Target, NifU-like protein: MSSNADIYHEMIVDYSRNPVNYGKIEDHDVTFHDSNPLCGDSIDIDMKIDDNKVTDIKFHGKGCAICMACSSVLTEITKGKSIEDVRKIEKNDVLSELGLEHLQAVRIKCALLSLKVLKSALYTYIGKHLENSEDVDKLKEEAANLY

Starting nanobody, numbered sequentially along the chain: QVQLQESGGGLVQPGGSLRLSCAASGFKFSIPNMYWVRQAPEKGLEWVSTISLTGRRKYYKDSVKGRFTVSRDNAKNTLYLQMNSLKPEDAAQYYCAKIVLLPIDDDTLRPTIDYRGQGTQVTVSS

Predicted starting complex, target first:
């Protein structure tokens, strides 16, 4: 009998079974990959960026229900935003959407993997196109230290 | 300080309709999923409906599907529940709520009310 898989918030289960924006963008403007060695989650994010807006975003990979749900939520809140607004997305913007503010530290890496991937992809794009606008190394460090 | 204030309850005939409202302040309303829960006399709290951040995903308890519609207006920080075809078993105190998932072991998360308002009474007359 499976007892541990039966206790998820209904929305988390729905997002994990029917992820939003799942897939690849073949002609992406930027892509980035990362994984969480603790739970084995592995996420790629592809984005199309036009006129400093994220016009399309998709993710693919594998992960636990929390990882998949948070990735889905993140892509929903990112799509259509300007680069500046995407930079302002914080961990609690993702966590509070699903009520995950009180996750144990070991599980929070599952919830925030996609945010780390998104921020890293964003800073890679900025470094390619806006070399003089900001300190690219500082921005990448911000993504690496999200948690 | 987080505040949720429900309104729109009242007395209605079986088959009638009511529209509940929930005014929210003190947090970013547009971020969290929001919930309607209800409590009838001598019963525990019962989940009624959930609505996602954008309003695109809506979930309903089976007994209210097709009769109730949840919606939100993030510009007004307001949550709504349109209740149609009301039945005597729908009579309850209705609350809007923000829910958190608390860990109870390594793999188990329990939905728990973070915040709710005072509620609004729905009575369905006989």

All structures and effects described here came from computation, not from experiment.

## Trial 1: L53R, R56N, L101S

Together, L53R, R56N and L101S were predicted to be severely damaging. In the starting design, the first template, Leu53 lay against target Ile77 and Glu97, Arg56 grazed target Glu76, and Leu101 rested on target Leu100. The variant could not be placed reliably on the target. Losing two nonpolar contacts may have been costly, but no single change could be blamed, and none was kept.

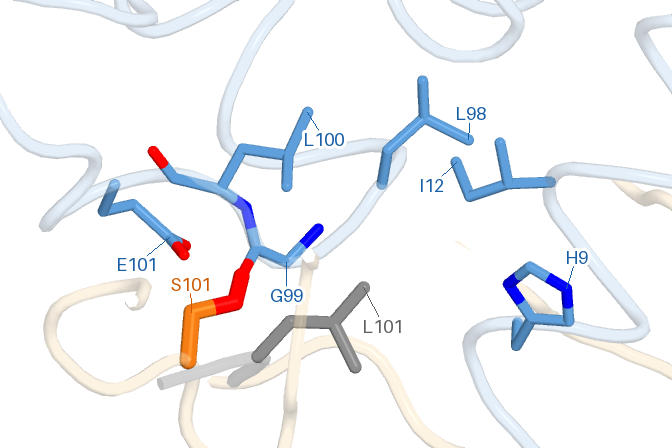
L101S near target Leu98, Gly99 and Leu100, with the old side chain gray, the new one orange and target residues blue. Each close-up shows one of several predicted models, with close polar atoms joined by dashes; the discussion ignores those that don't recur across predictions.

## Trial 2: S52G

With S52G, predicted affinity decreased. Ser52 had only brushed target Tyr15 and Glu97, yet with glycine the binder shifted and its Asn33 came away from target Met11. Glycine allows more backbone freedom, so a side chain here may have helped hold CDR2 in shape. Serine stayed.

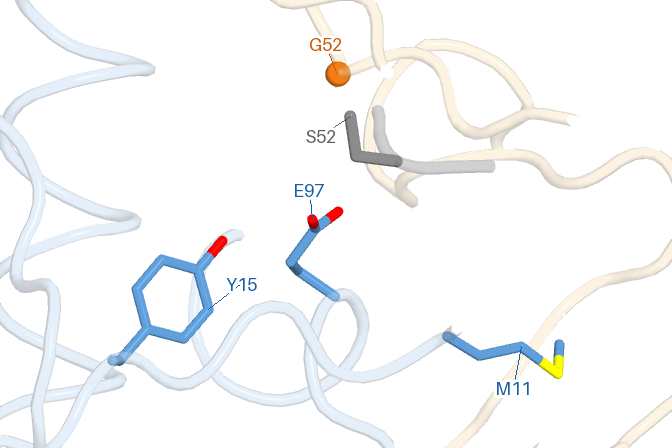
S52G beside target Met11, Tyr15 and Glu97.

## Trial 3: L101F

L101F brought a predicted gain and entered the template. Phe101 kept leucine's main-chain hydrogen bond to target Gly99, but leaned on target Tyr8 and Gly99 instead of Leu100. The larger ring plausibly helped by linking a target helix and loop. Farther off, binder Lys28 gained a salt bridge to target Glu90, while binder Phe29 and Pro32 met target Asp93 and Glu97, respectively.

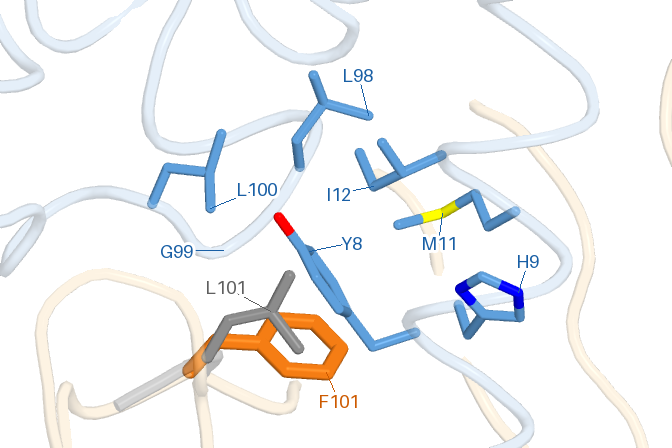
L101F among target Tyr8, Ile12, Gly99 and Leu100.

## Trial 4: F29Y, L53R, T54D

The combination of F29Y, L53R and T54D was inferior by the score and was dropped. Tyr29 added a hydrogen bond to target Asp93. Arg53 formed a salt bridge with target Glu97 but gave up leucine's contacts with target Val73 and Ile77. Where Thr54 had hydrogen-bonded to target Glu76, Asp54 set two negative charges side by side. Repulsion and lost nonpolar contact probably outweighed the new polar bonds.

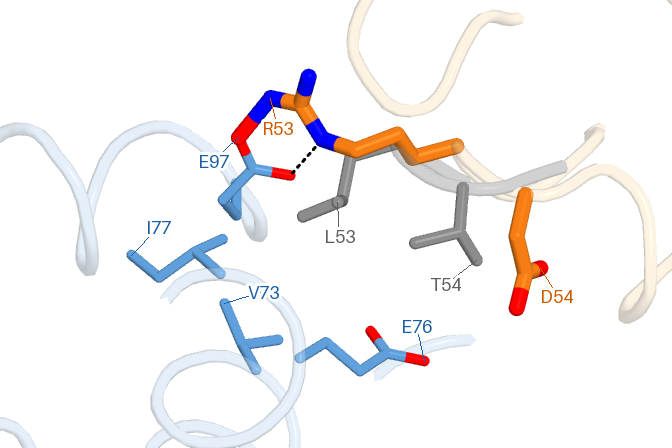
L53R and T54D with target Val73, Glu76, Ile77 and Glu97.

## Trial 5: R110E

R110E was predicted to be harmless, though without benefit. Neither side chain made lasting contact with the target, which probably explains why reversing the charge mattered so little. Binder Tyr35 picked up a contact with target Ile7, but the template remained as it was.

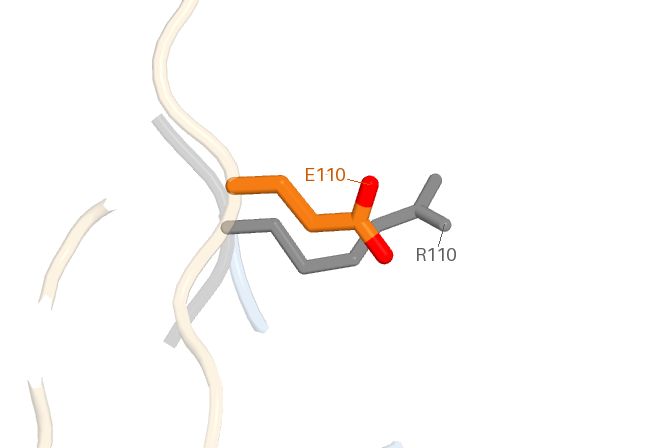
R110E, with no target residue near enough to be drawn.

## Trial 6: R57Y, V100T, P103L

A large predicted loss followed R57Y, V100T and P103L. Arg57 had made a salt bridge to target Asp14, hydrogen-bonded to the target backbone at Asp14 and Asn18, and lain against target Tyr15. Pro103 had rested on target His102 and Gln104, while Val100 made only glancing contacts. No dependable complex emerged, and the set was discarded. Tyrosine cannot replace a salt bridge, making R57Y a reasonable but unproven suspect.

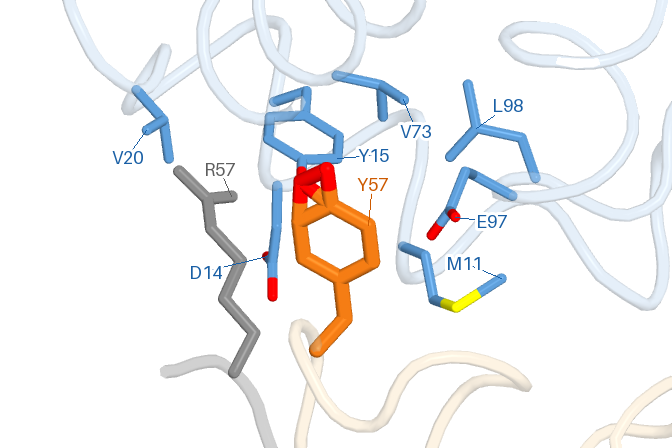
R57Y near target Asp14, Tyr15 and Val20.

## Trial 7: N33K, T50Y, F101T

N33K, T50Y and F101T were predicted to be very harmful as a group and were not retained. Asn33 had hydrogen-bonded to the backbone of target Glu97, Thr50 had skimmed target Ile7, and Phe101 had touched target Tyr8 and Gly99. Larger residues at 33 and 50 might have crowded the interface, but with the variant's position uncertain, contacts could not settle the cause.

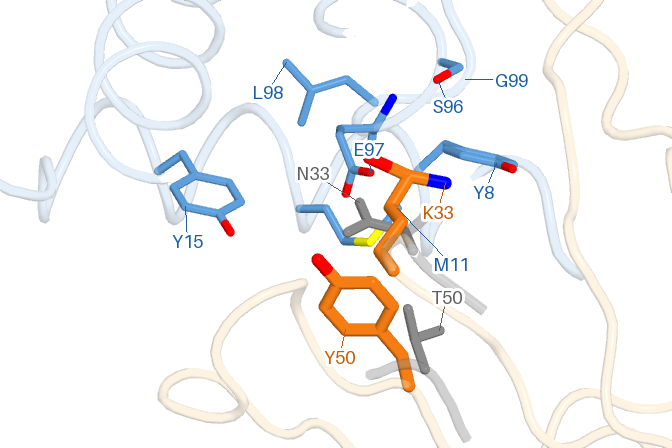
N33K and T50Y near target Tyr8, Met11 and Glu97.

## Trial 8: N33A, L53F, D107G

Predicted affinity increased with N33A, L53F and D107G, and all three joined the template. Ala33 kept contact with target Glu97, paired with its backbone and added contact with target Met11. Phe53 covered target Val73, Ile77 and Glu97, as leucine had, and also reached Glu76. The Gly107 backbone hydrogen-bonded to target Arg107, which aspartate had scarcely reached. A closer fit may have outweighed losing the CDR1 contacts gained in trial 3, though the credit could not be divided.

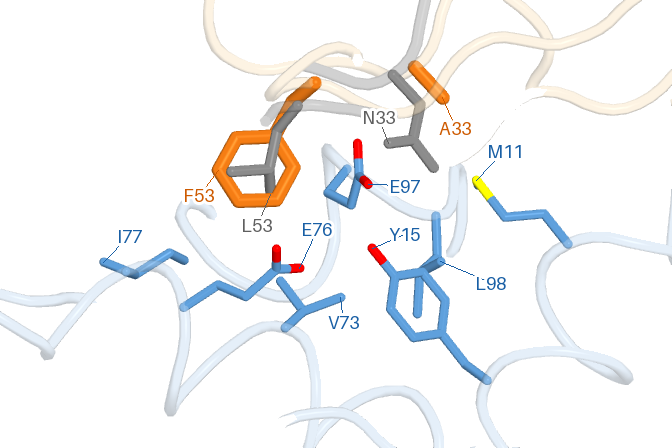
L53F and N33A with target Met11, Val73, Glu76, Ile77 and Glu97.

## Trial 9: S30G

S30G left predicted affinity essentially unchanged and was not adopted. Neither serine nor glycine engaged the target consistently. Unlike position 52, this position seemed able to spare its side chain.

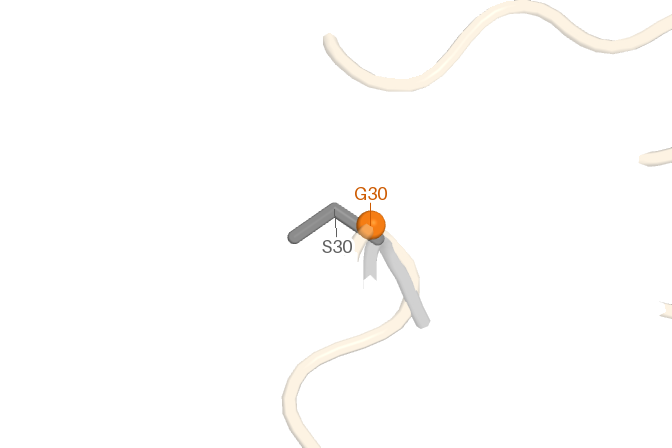
S30G, with no target residue within drawing distance.

## Trial 10: F101N

F101N was predicted to be tolerated. The Phe101 ring had by now spread over target Tyr8, Leu98, Gly99 and Leu100. Asn101 instead hydrogen-bonded to the target backbone at Leu98 and Gly99, preserving the main-chain bond to Gly99, and binder Pro111 gained a backbone bond to target Asn4. Well-placed polar bonds apparently could substitute for aromatic contact. With no net gain, phenylalanine stayed.

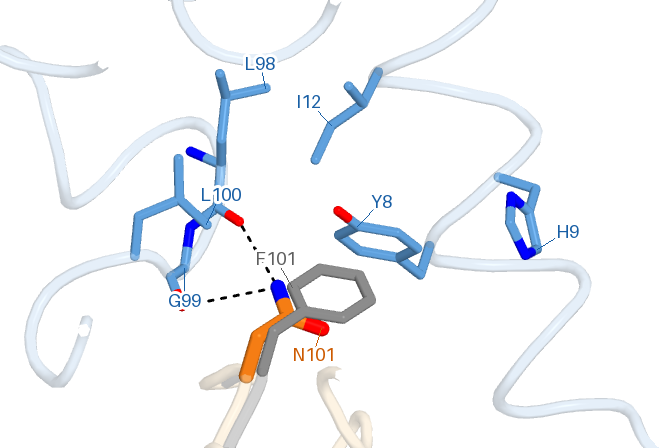
F101N among target Tyr8, Leu98, Gly99 and Leu100.

## Trial 11: A33R, F53V, F101M

A33R, F53V and F101M together came out about level by the score and were left behind. Arg33 added salt bridges to target Glu10 and Glu97 and a hydrogen bond to target Tyr15. The smaller Val53 held target Glu97 but lost Val73, Glu76 and Ile77. Met101 kept the main-chain bond to target Gly99, trading target Tyr8 and Leu98 for Met11. Among other rearrangements, binder Arg56 lost its salt bridge to target Glu76. Gains and losses may have cancelled.

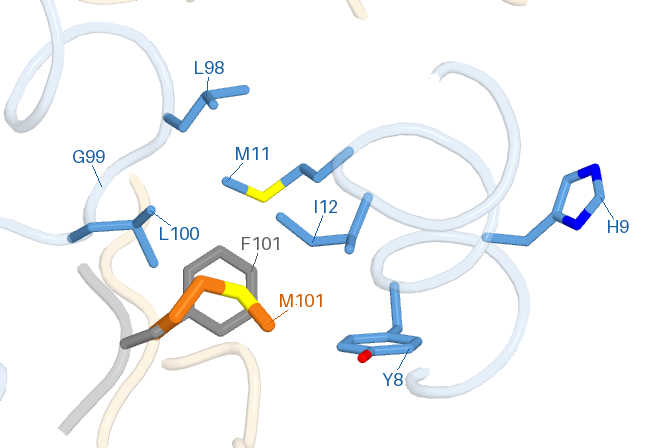
F101M near target Tyr8, Met11, Gly99 and Leu100.

## Trial 12: L109Q

The change L109Q was predicted to be neutral, so leucine remained. Leu109 had sat against target Leu103, which glutamine hardly reached. Backbone bonds from binder Ala33 to target Glu97 and from binder Gly107 to target Arg107 also disappeared, suggesting that none of these contacts was decisive.

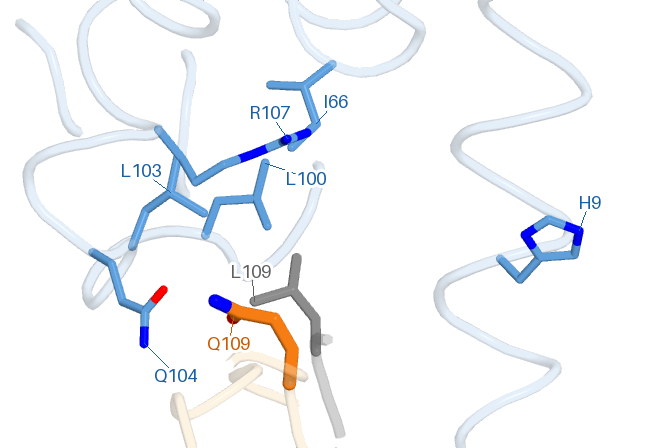
L109Q beside target His9, Leu103 and Arg107.

## Trial 13: S52I

Neither a predicted gain nor a loss came from S52I. Isoleucine settled against target Met11 and Tyr15, whereas serine had lightly touched target Tyr15 and Glu97. Taken with trial 2, this suggested that having a side chain mattered more than its polarity. The template kept Ser52.

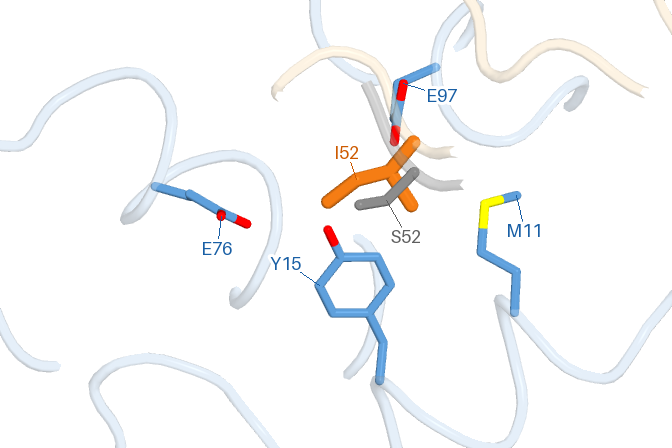
S52I with target Met11, Tyr15 and Glu97.

## Trial 14: F53K

Predicted affinity decreased sharply with F53K, which was rejected. Phe53 had covered target Val73, Glu76, Ile77 and Glu97, and no convincing arrangement was found with lysine. Two nearby glutamates might seem to invite a positive charge, but the valine and isoleucine probably made this patch better suited to a nonpolar partner. Both earlier sets containing L53R fitted that reading.

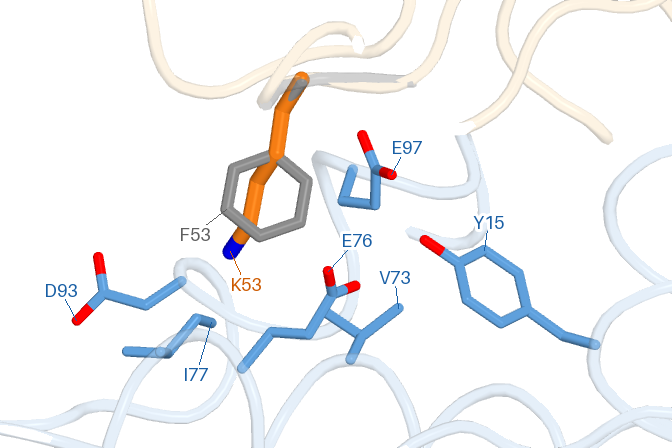
F53K laid onto the earlier design's pose, near target Val73, Glu76, Ile77 and Glu97.

## Trial 15: F29S

F29S was predicted to be strongly advantageous and became part of the template. Phe29 had no persistent target contact at this stage, and Ser29 merely grazed target Asp93. Binder Lys98 gained a hydrogen bond to the backbone of target Ser96, while binder Ala33 lost its main-chain pairing with target Glu97 and binder Phe53 left target Val73. These contacts did not explain so large an effect. Removing the ring may have let CDR1 settle differently.

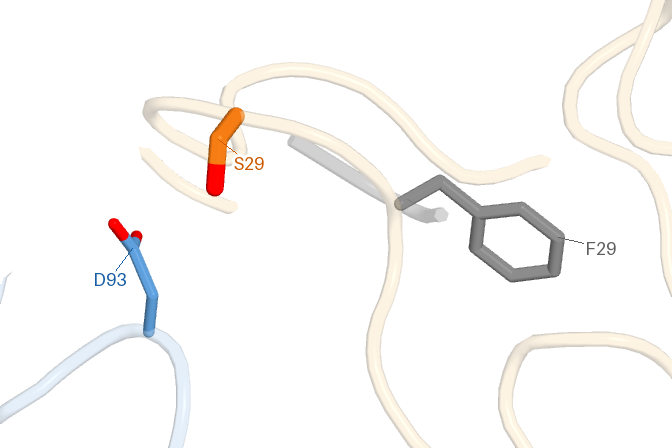
F29S near target Asp93, with the old binder laid onto the new pose.

## Trial 16: R57W, K98D, L109Q

The variant carrying R57W, K98D and L109Q was far inferior by the score and was set aside. It had no trustworthy placement. In the template, Arg57 and Lys98 had formed salt bridges with target Asp14 and Glu101, respectively, and Leu109 had contacted target His9, Leu103 and Arg107. Since L109Q was tolerated on an earlier template, removing both positive charges and introducing an acid near target Glu101 seemed the likelier cause.

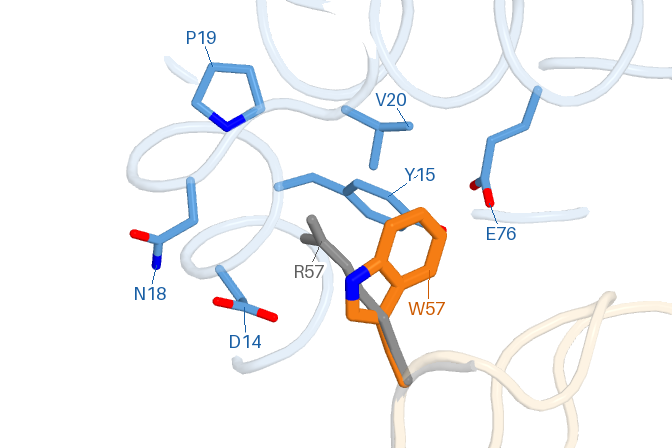
R57W laid onto the earlier design's pose, near target Asp14, Tyr15 and Asn18.

## Trial 17: S29Y, S52I, L102S

S29Y, S52I and L102S produced a predicted loss and were not carried forward. Tyr29 pressed against target Asp93, Ile52 only skimmed target Met11 and Tyr15, and Ser102 replaced leucine's nonpolar contact with target His102 by a hydrogen bond. Binder Ser30 and Pro32 reached target Glu97, but binder Ala33 and Phe53 lost their backbone bonds to it. Restoring a ring at 29 may have undone the benefit of F29S, although it was not tested alone.

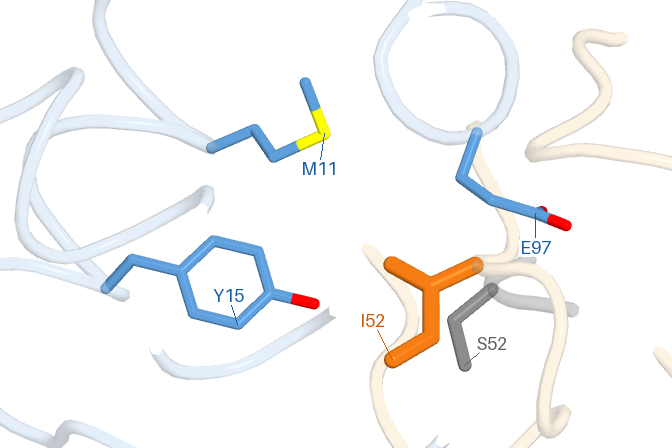
S52I near target Met11, Tyr15 and Glu97.

## Trial 18: Y59L

Y59L was predicted to be harmless but no improvement, so tyrosine stayed. Leucine still lay against target Glu10, Met11 and Asp14, without tyrosine's hydrogen bond to Asp14. Binder Ala33 and Ile99 lost contact with target Met11 and Tyr8, respectively. Covering this helix surface apparently mattered more than the hydroxyl did.

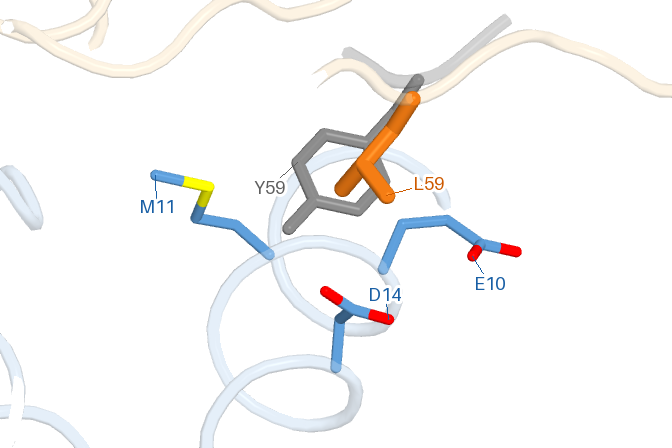
Y59L against target Glu10, Met11 and Asp14.

## What the predictions favored

The best design came from trial 15, carried F29S, N33A, L53F, L101F and D107G, and was far superior to the start by the score: QVQLQESGGGLVQPGGSLRLSCAASGFKSSIPAMYWVRQAPEKGLEWVSTISFTGRRKYYKDSVKGRFTVSRDNAKNTLYLQMNSLKPEDAAQYYCAKIVFLPIDDGTLRPTIDYRGQGTQVTVSS

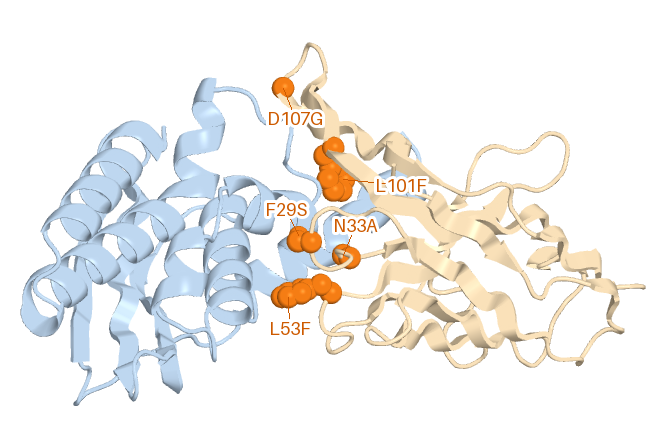
The whole final complex, with the target pale blue, the binder pale orange and side chains differing from the start as orange spheres.

The predictions favored a nonpolar residue, such as phenylalanine, at binder position 53 beside target Ile77, with backbone hydrogen bonds from binder positions 33 and 53 to target Glu97. Binder position 101 paired with the main chain of target Gly99 and did about equally well with a ring reaching target Tyr8 or an asparagine bonding to the target backbone. Binder Tyr35, Val37, Trp47, Ile99 and Pro111 also gathered around target Tyr8, though they were never varied.

Positive charges at binder positions 56, 57 and 98 met target Glu76, Asp14 and Glu101, respectively, and seemed worth keeping, although they were only ever changed alongside other residues. A small serine was strongly preferred to phenylalanine at binder position 29, while positions 30, 59, 109 and 110 accepted the single changes tried.

The predictions argued against a positive charge at binder position 53 and glycine at 52. Less certainly, they disfavored acids at 54 or 98, facing the target's glutamates, and new polar bonds made at the expense of the fit around target Ile77 and Glu97.